Reading a minibinder's interface with a GLPGLI family protein

The target is a GLPGLI family protein from an unclassified Allomuricauda, possibly just one domain of it: MVKRIITTFVFVLAGIVVHAQENNGLATYKVKLANVQDGLQPFLQSLEPVFDNLTYSLRFTKDQSIYQMEKGMGIDDDRQLEAASIVAGKGVYFYENNGNLIIQKEFAGDLFLVEPDSAEFGWKILDERKMIGEFECIKAIGVNKGFDNKESTVIAWFSPQINIPYGPKEYFGLPGLILEVEDKGIIYYCSSISFREQHIKKTIQGIRITEEKLNEYVLQKASKEFGYKN

The starting design is an 87-residue minibinder: GALRKKFEGEKNGKKFEKYLRKFLEIFGQDPDDYVIEYEPDPDNPDDVYMYVYLRGTTPETDKSSLPEFFDNYIIEPFKIIYELANQ

The two are predicted to dock like this:
Amino acid sequence: MVKRIITTFVFVLAGIVVHAQENNGLATYKVKLANVQDGLQPFLQSLEPVFDNLTYSLRFTKDQSIYQMEKGMGIDDDRQLEAASIVAGKGVYFYENNGNLIIQKEFAGDLFLVEPDSAEFGWKILDERKMIGEFECIKAIGVNKGFDNKESTVIAWFSPQINIPYGPKEYFGLPGLILEVEDKGIIYYCSSISFREQHIKKTIQGIRITEEKLNEYVLQKASKEFGYKN
Amino acid sequence: GALRKKFEGEKNGKKFEKYLRKFLEIFGQDPDDYVIEYEPDPDNPDDVYMYVYLRGTTPETDKSSLPEFFDNYIIEPFKIIYELANQ
Repeated sequence: MVKRIITTFVFVLAGIVVHAQENNGLATYKVKLANVQDGLQPFLQSLEPVFDNLTYSLRFTKDQSIYQMEKGMGIDDDRQLEAASIVAGKGVYFYENNGNLIIQKEFAGDLFLVEPDSAEFGWKILDERKMIGEFECIKAIGVNKGFDNKESTVIAWFSPQINIPYGPKEYFGLPGLILEVEDKGIIYYCSSISFREQHIKKTIQGIRITEEKLNEYVLQKASKEFGYKN
Repeated sequence: GALRKKFEGEKNGKKFEKYLRKFLEIFGQDPDDYVIEYEPDPDNPDDVYMYVYLRGTTPETDKSSLPEFFDNYIIEPFKIIYELANQ
């Protein structure tokens, strides 16, 4: 009776763990260069030695996630780590209810809550699979549409075993957690995942702004500072 | 091709150039490997075009990654250069 109760409790915990643990957790992401890099090689290659010092966390629940850089040793005092963090992602990425993305960014002494101009990658799910750790992942291809209609091809690998539509940085919207994504010569990859209950802070601070308006503000500052003409 | 940017006067271009050189150093480049030159805008003589390209090449034959970096990251290079100037 006790062993069956413990076994039943373990199965109920495993059943709850399958749904609640796979909907709640902490994923660690790292950054590396893609094997083939056109056009960006000189700048990205110089950062390769320091990318190993960057670690990012995605804390997630069923309804929310937070993606941010973990504090690294000496990152605020290292110019190369600062450059690497800017290229690989600097800021705090929040997914709110209904899949809305908000990015907390700092510029010119001000803190902003940025609404991206586009939340859609137009994902095309392919019939290709690979294992990432213990998870079978499915390949998807999307388009990242940046400022001024510049576009890049995004390659993602997501696990439907982890039934949340989140990923590293701005990458989201697949039917499973994105465990690997390649964009602009950079690969963001999950190095570990722990399924545990998470408590995500509900309050974030900053001046609400669209990505378009923030970009206009940055260029306005450059125009005033340098006489730059776009 | 060369990086091509437009400024209100060569003095402004030179100010940007100062921090562009620091930007290059941060990304592991030697600024002295680049040529930075200015040509007046024939349609507006108060404006200048800045060209940045690898020494030993021309604006047309340059194969540096600098224009592609600006094209892919668009706003981030300006953020970095602006913040370098306003530390």

The site includes the target's helical residues Phe43, Leu47, Ala83, Ile86 and Val87, its strand residues Phe107 and Phe147, and its tail from Asn215 to Lys229. The binder meets them mainly with three helices and a strand.

All structures and binding changes here come from a computational model, not from experiment. Each round edits the binder and compares the result with the baseline, the best design so far.

Problem 1. Binder Tyr19 rests on target Phe226, Glu76 grazes target Ile86 and Lys105, and Lys79 lies against target Phe107 and Val218. What does Y19R/E76R/K79Y do?

Solution. Computed binding goes down, so the baseline stays. Arg19 and Tyr79 keep the old partners, while Arg76 reaches target Phe147 and comes near target Lys184. Repulsion between those positive charges may contribute, though no edit is isolated.

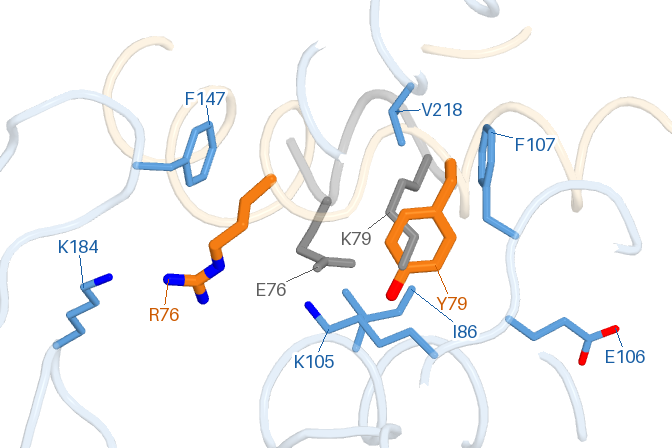
K79Y and E76R near target Phe107, Phe147, Lys184 and Val218, with old side chains gray, new ones orange and target residues blue. Throughout, dashed lines are the polar contacts of just the one model drawn; a bond that most other predictions lack is treated as absent in the text.

Problem 2. Binder Glu10 and Phe70 have no lasting target contact, and Asn86 hydrogen-bonds to target Glu225. How does E10K/F70W/N86H fare?

Solution. Computed binding holds about level, and the edits are dropped. His86 preserves the hydrogen bond and leans on that glutamate, while the other two positions remain out of contact. The interface probably changes too little to matter.

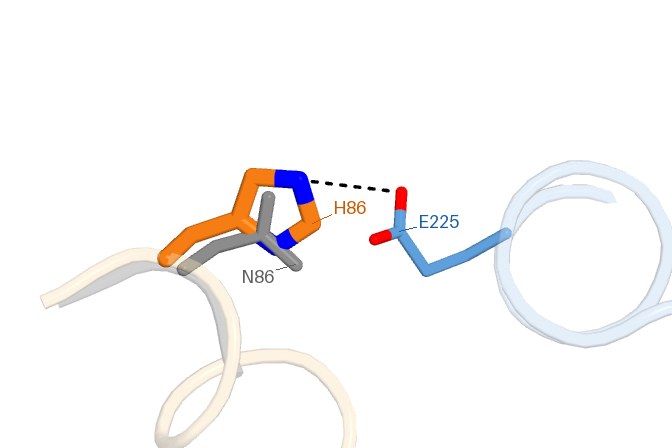
N86H beside target Glu225.

Problem 3. Binder Phe16 touches target Phe226. Binder Phe27 sits against target Phe43, Leu47, Ala83 and Val87, with a backbone hydrogen bond to Ser46. Binder Ser65 touches target Leu40 and Phe43 and bonds to the Gly39 backbone. What follows from F16Y/F27W/S65W?

Solution. This is a poorer predicted binder and is set aside. Tyr16 keeps its partner and Trp27 adds target Ile86, but the hydrogen bonds to target Ser46 and Gly39 vanish. Binder Gln29 and Leu66 also leave target Phe43, suggesting that the tryptophans together crowd this patch.

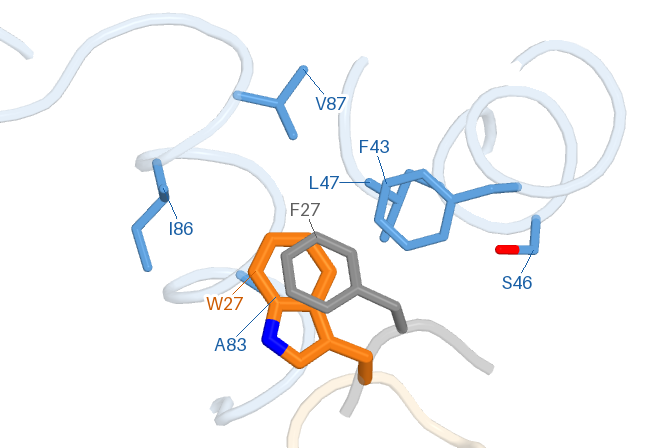
F27W among target Phe43, Ser46, Leu47, Ala83, Ile86 and Val87.

Problem 4. Binder Asn72 makes a backbone hydrogen bond with target Lys184. Does N72D change anything?

Solution. Computed binding barely moves, and Asn72 stays. Asp72 keeps the bond and touches target Leu40, but forms no salt bridge with the lysine, which may be why the charge adds little.

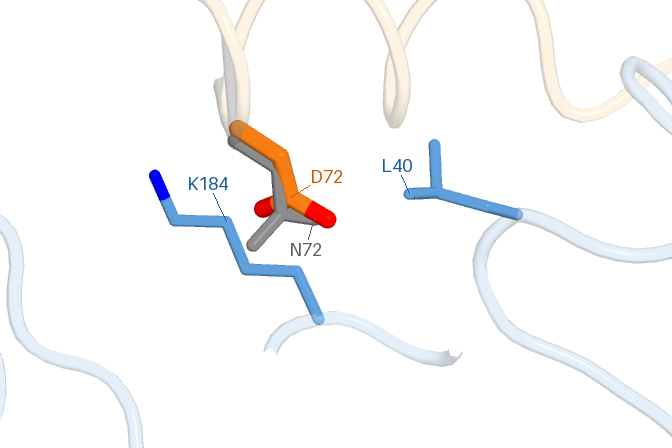
N72D with target Leu40 and Lys184.

Problem 5. Binder Tyr82, in the third helix, lies against target Phe107, Lys221 and Glu225. What happens with Y82F?

Solution. Computed binding goes up, and Y82F enters the baseline. Phe82 keeps those neighbors and adds target Ala108. The tyrosine hydroxyl made no hydrogen bond to the target, so removing it plausibly spares the cost of burying a polar group. Contacts shift elsewhere too, with binder Ile26 moving from target Ala83 to Gln80.

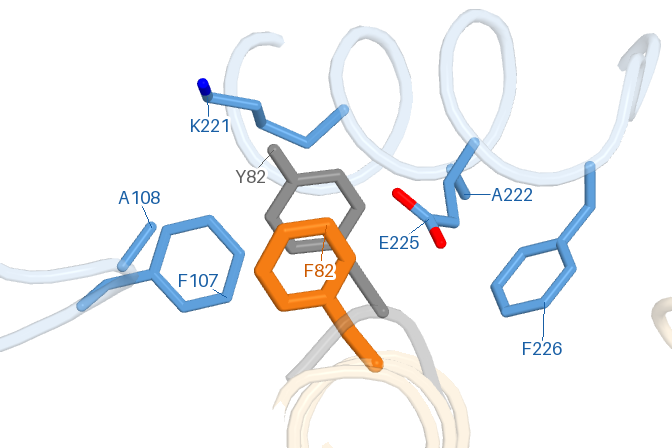
Y82F among target Phe107, Ala108, Lys221 and Glu225.

Problem 6. One turn earlier, binder Phe78 nestles against target Leu219, Ala222 and Tyr228. What is the effect of F78L?

Solution. The edit gives a poorer predicted binder, so Phe78 remains. Of those partners, Leu78 reaches only Tyr228. Leucine is hydrophobic too, but seems too small to span the space between the target's helix and the loop after it.

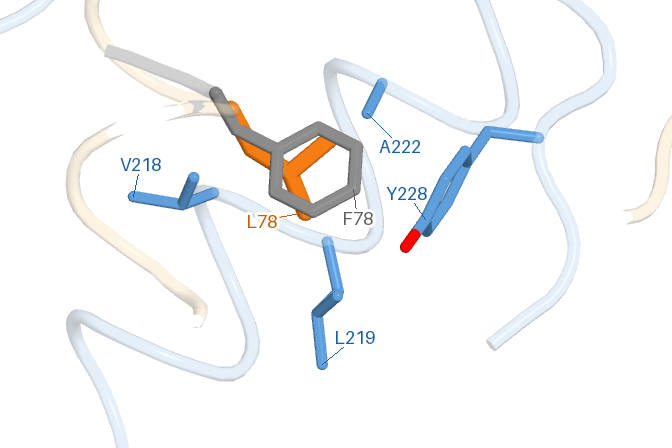
F78L near target Val218, Leu219, Ala222 and Tyr228.

Problem 7. Binder Asn12 touches target Phe226 and Gly227. In the second helix, Glu68 meets target Gly39 and Leu40, and Phe69 covers target Leu40, Phe43, Leu44 and Val87. Where does N12Y/E68Q/F69S lead?

Solution. Computed binding goes down sharply, and the baseline stands. Tyr12 keeps its partners, Gln68 only skims the target, and Ser69 retains just target Phe43. Replacing a large ring with a small polar group on this hydrophobic surface is the likeliest cause, although the edits are not separated.

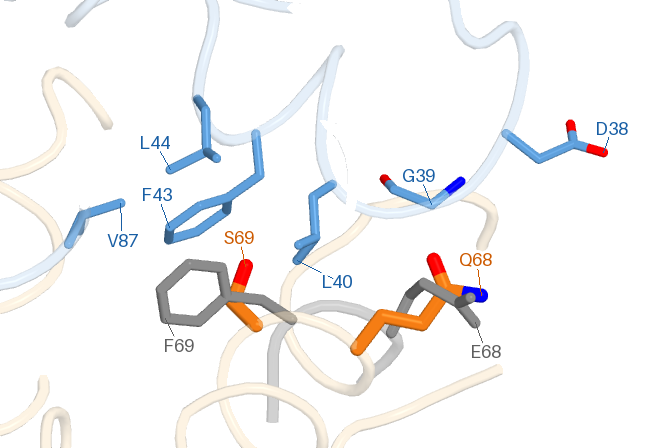
F69S and E68Q near target Gly39, Leu40, Phe43, Leu44 and Val87.

Problem 8. Binder Phe27 now contacts target Phe43, Ser46, Leu47 and Ala83. Binder Asp47 forms a salt bridge with target Lys229, and Asn72 touches target Leu40. How does F27K/D47L/N72M compare?

Solution. It is a much poorer predicted binder and is discarded. Lys27 loses target Ala83 and brings a charge to a nonpolar patch, while Leu47 gives up the salt bridge. Either could hurt. Met72 adds contact with target Lys184, and binder Glu8 takes over the pairing with target Lys229, evidently without making up the loss.

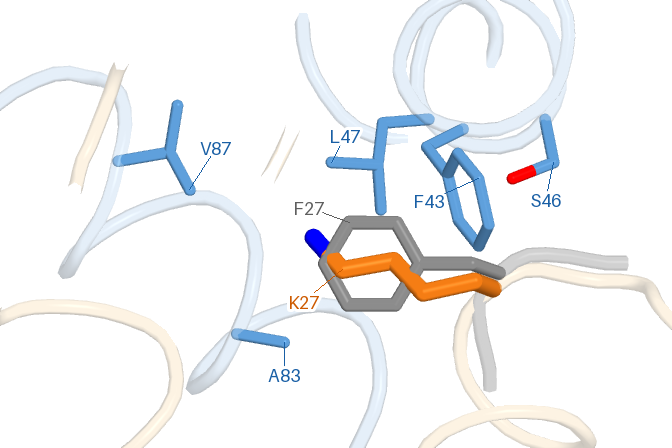
F27K among target Phe43, Ser46, Leu47, Ala83 and Val87.

Problem 9. Binder Phe7 lies along target Phe226, Gly227 and Tyr228, and Gln29 touches target Phe43. Binder Tyr73 rests on target Leu40, Val87 and Lys184, bonding to that lysine's backbone. What comes of F7H/Q29R/Y73R?

Solution. Computed binding goes down, and none of the edits is kept. His7 bonds to the backbone of target Phe226, Arg29 to that of target Phe43, and Arg73 to those of target Val87 and Lys184. However, Arg73 loses the tyrosine's packing, and His7 packs only against target Tyr228. The new hydrogen bonds apparently do not repay the lost nonpolar contact.

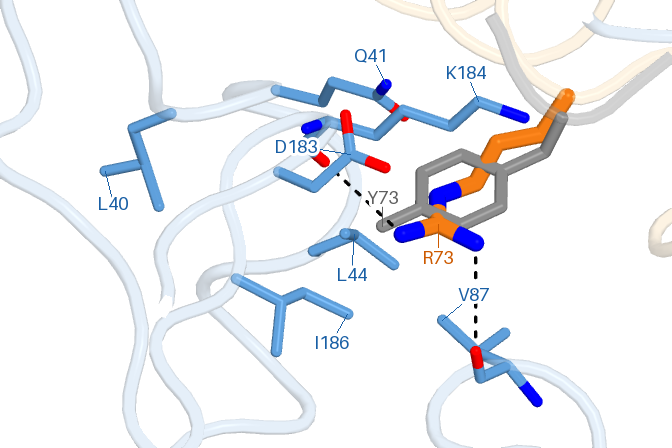
Y73R near target Leu40, Val87 and Lys184.

Problem 10. Binder Asp71 just brushes target Lys150. What does the longer side chain of D71E do?

Solution. Computed binding is essentially unchanged, and Asp71 stays. Glu71 is just as loosely in touch with the lysine, so the added length seems to secure nothing here.

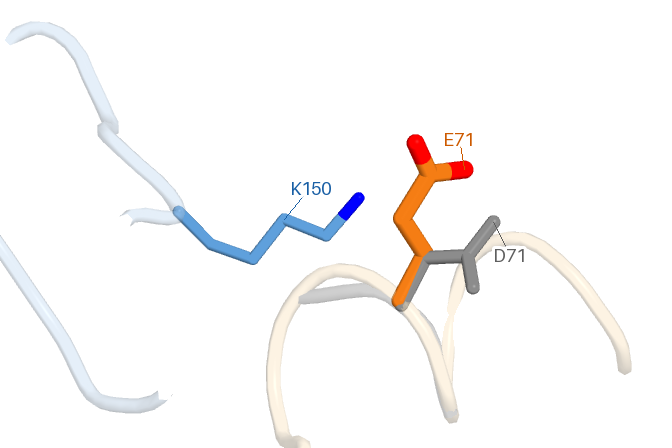
D71E beside target Lys150.

Problem 11. Binder Phe27, at the end of the first helix, packs against target Phe43, Leu47 and Ala83 and has its backbone bond to Ser46. What does F27V do alone?

Solution. Computed binding goes down steeply, so Phe27 is retained. Val27 keeps the backbone bond but no longer reaches target Leu47. Nearby, binder Phe23 leaves target Phe43 and binder Ile26 leaves target Gln80. This single edit suggests that the ring both fills the patch and holds its neighbors in place.

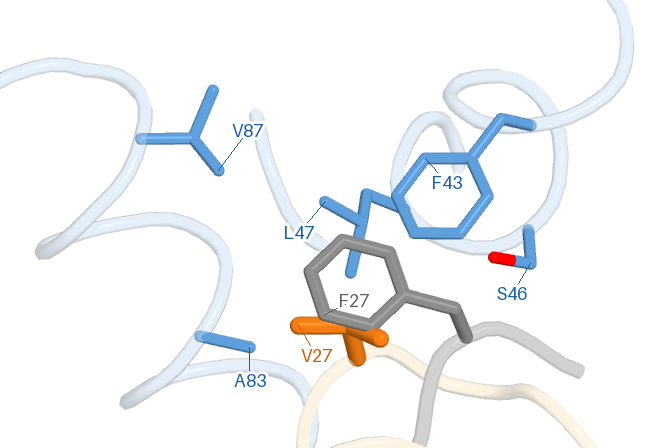
F27V among target Phe43, Ser46, Leu47, Ala83 and Val87.

Problem 12. Binder Asp71 and Asn86 make only glancing contact with target Lys150 and Glu225, respectively, and Gln87 hydrogen-bonds to target Arg79. What about D71S/N86D/Q87N?

Solution. The result is about an equal predicted binder and is not adopted. Ser71 remains marginal, Asp86 has no lasting contact, and Asn87 loses the hydrogen bond. These polar contacts at the rim probably contribute little.

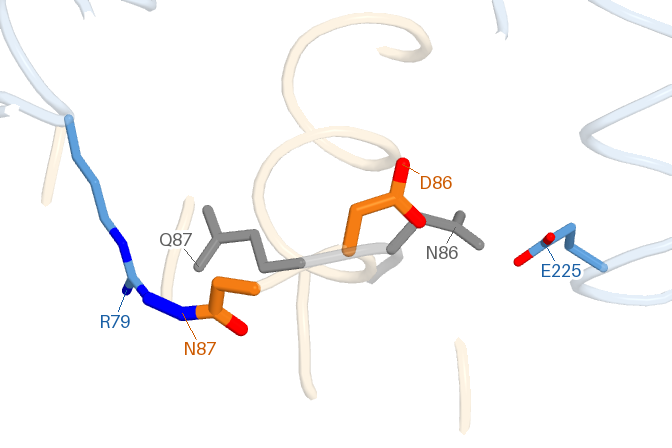
Q87N and N86D with target Arg79 and Glu225.

Problem 13. Binder Glu76 now rests on target Ile86. What happens when E76Q removes its charge?

Solution. Computed binding stays about the same, as does the baseline. Gln76 makes the same contact, suggesting that the negative charge is dispensable. That still allows a positive charge to be unwelcome, as suspected in round 1.

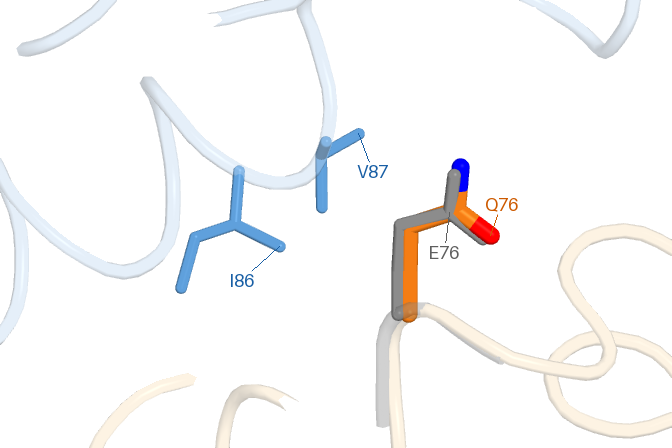
E76Q near target Ile86 and Val87.

Problem 14. Binder Phe27 covers target Phe43, Leu47 and Ala83, Asp71 grazes target Lys150, and Phe82 meets target Phe107, Ala108, Lys221 and Glu225. How does F27I/D71E/F82L turn out?

Solution. It is a poorer predicted binder, so the baseline holds. Glu71 now forms a salt bridge with target Lys150, and Leu82 trades target Ala108 for Ala222 and Phe226. Ile27 keeps only target Phe43. Given round 11, losing that ring is a likely cause, which leaves the effect of Leu82 uncertain.

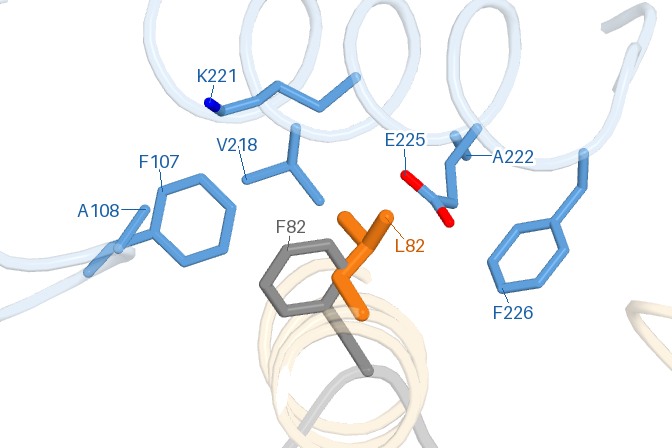
F82L among target Phe107, Ala108, Lys221, Ala222, Glu225 and Phe226.

Problem 15. Binder Gly1 and Leu54 make no stable target contact, while Phe82 sits against target Phe107, Ala108, Lys221 and Glu225. What does G1M/L54K/F82W bring?

Solution. This is a better predicted binder, and all three edits join the baseline. Met1 and Lys54 stay clear of the target, and Trp82 keeps the same partners. Binder Asp71 gains a salt bridge to target Lys150, while binder Ala85 packs against target Glu225 and binder Asn86 hydrogen-bonds to it. The broader ring may seat the helix better, but the round cannot credit it alone.

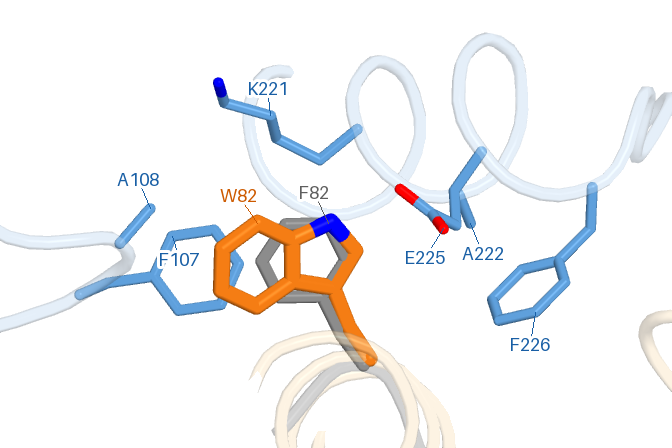
F82W among target Phe107, Ala108, Lys221 and Glu225.

Problem 16. Binder Asn44, in a loop, is at the very edge of contact with target Lys229. What is the result of N44W?

Solution. Computed binding goes down, and Asn44 stays. Trp44 finds no steady partner, while binder Phe23 and Ile26 slip off target Phe43 and Gln80. The local contacts do not explain the drop.

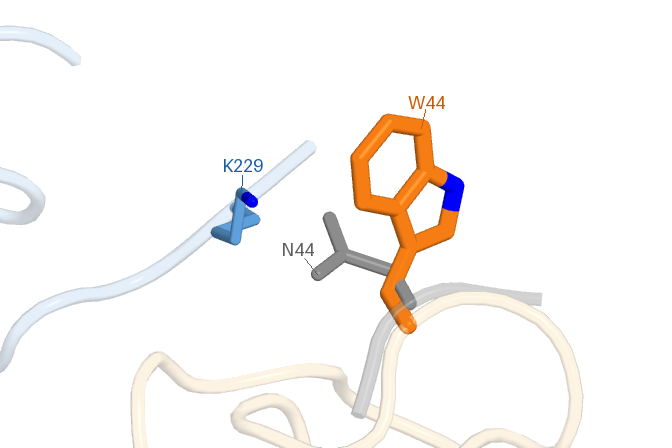
N44W near target Lys229.

The best design overall comes from round 15. It differs from the start by G1M/L54K/Y82W and is a better predicted binder, with a confidently modelled interface: MALRKKFEGEKNGKKFEKYLRKFLEIFGQDPDDYVIEYEPDPDNPDDVYMYVYKRGTTPETDKSSLPEFFDNYIIEPFKIIWELANQ

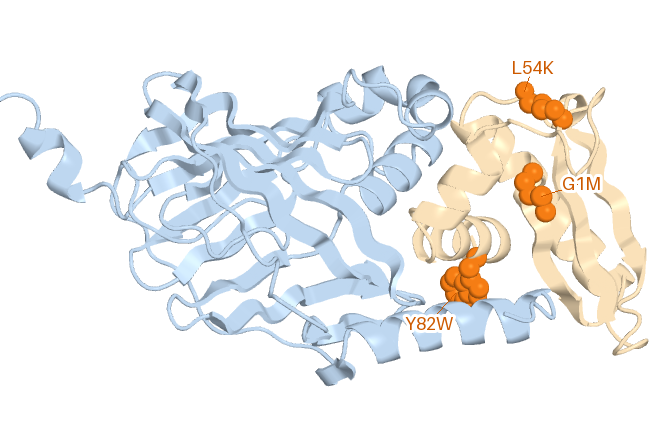
The whole final complex, with the target pale blue, the binder pale orange and the side chains that differ from the start as orange spheres.

The predictions favor large aromatic side chains on this target's hydrophobic patches. The clearest cases are binder Phe27, over target Phe43, Leu47 and Ala83, and binder Phe78, against target Leu219, Ala222 and Tyr228. Binder position 82, beside target Phe107 and Ala108, does better with phenylalanine than tyrosine, and carries tryptophan in the best design. Grouped edits also support keeping binder Phe69 and Tyr73 over target Leu40 and Val87, and binder Phe7 along the target's tail, where the binder's first strand pairs backbone to backbone.

The polar swaps tried at binder positions 71, 72, 86 and 87, like glutamine at 76, make little predicted difference where they can be judged. The predictions argue against shrinking the anchoring rings or trading them for polar groups, and against tryptophan at binder position 44. More tentatively, they also disfavor crowding target Phe43 with tryptophans and placing a positive charge near target Lys184 from binder position 76.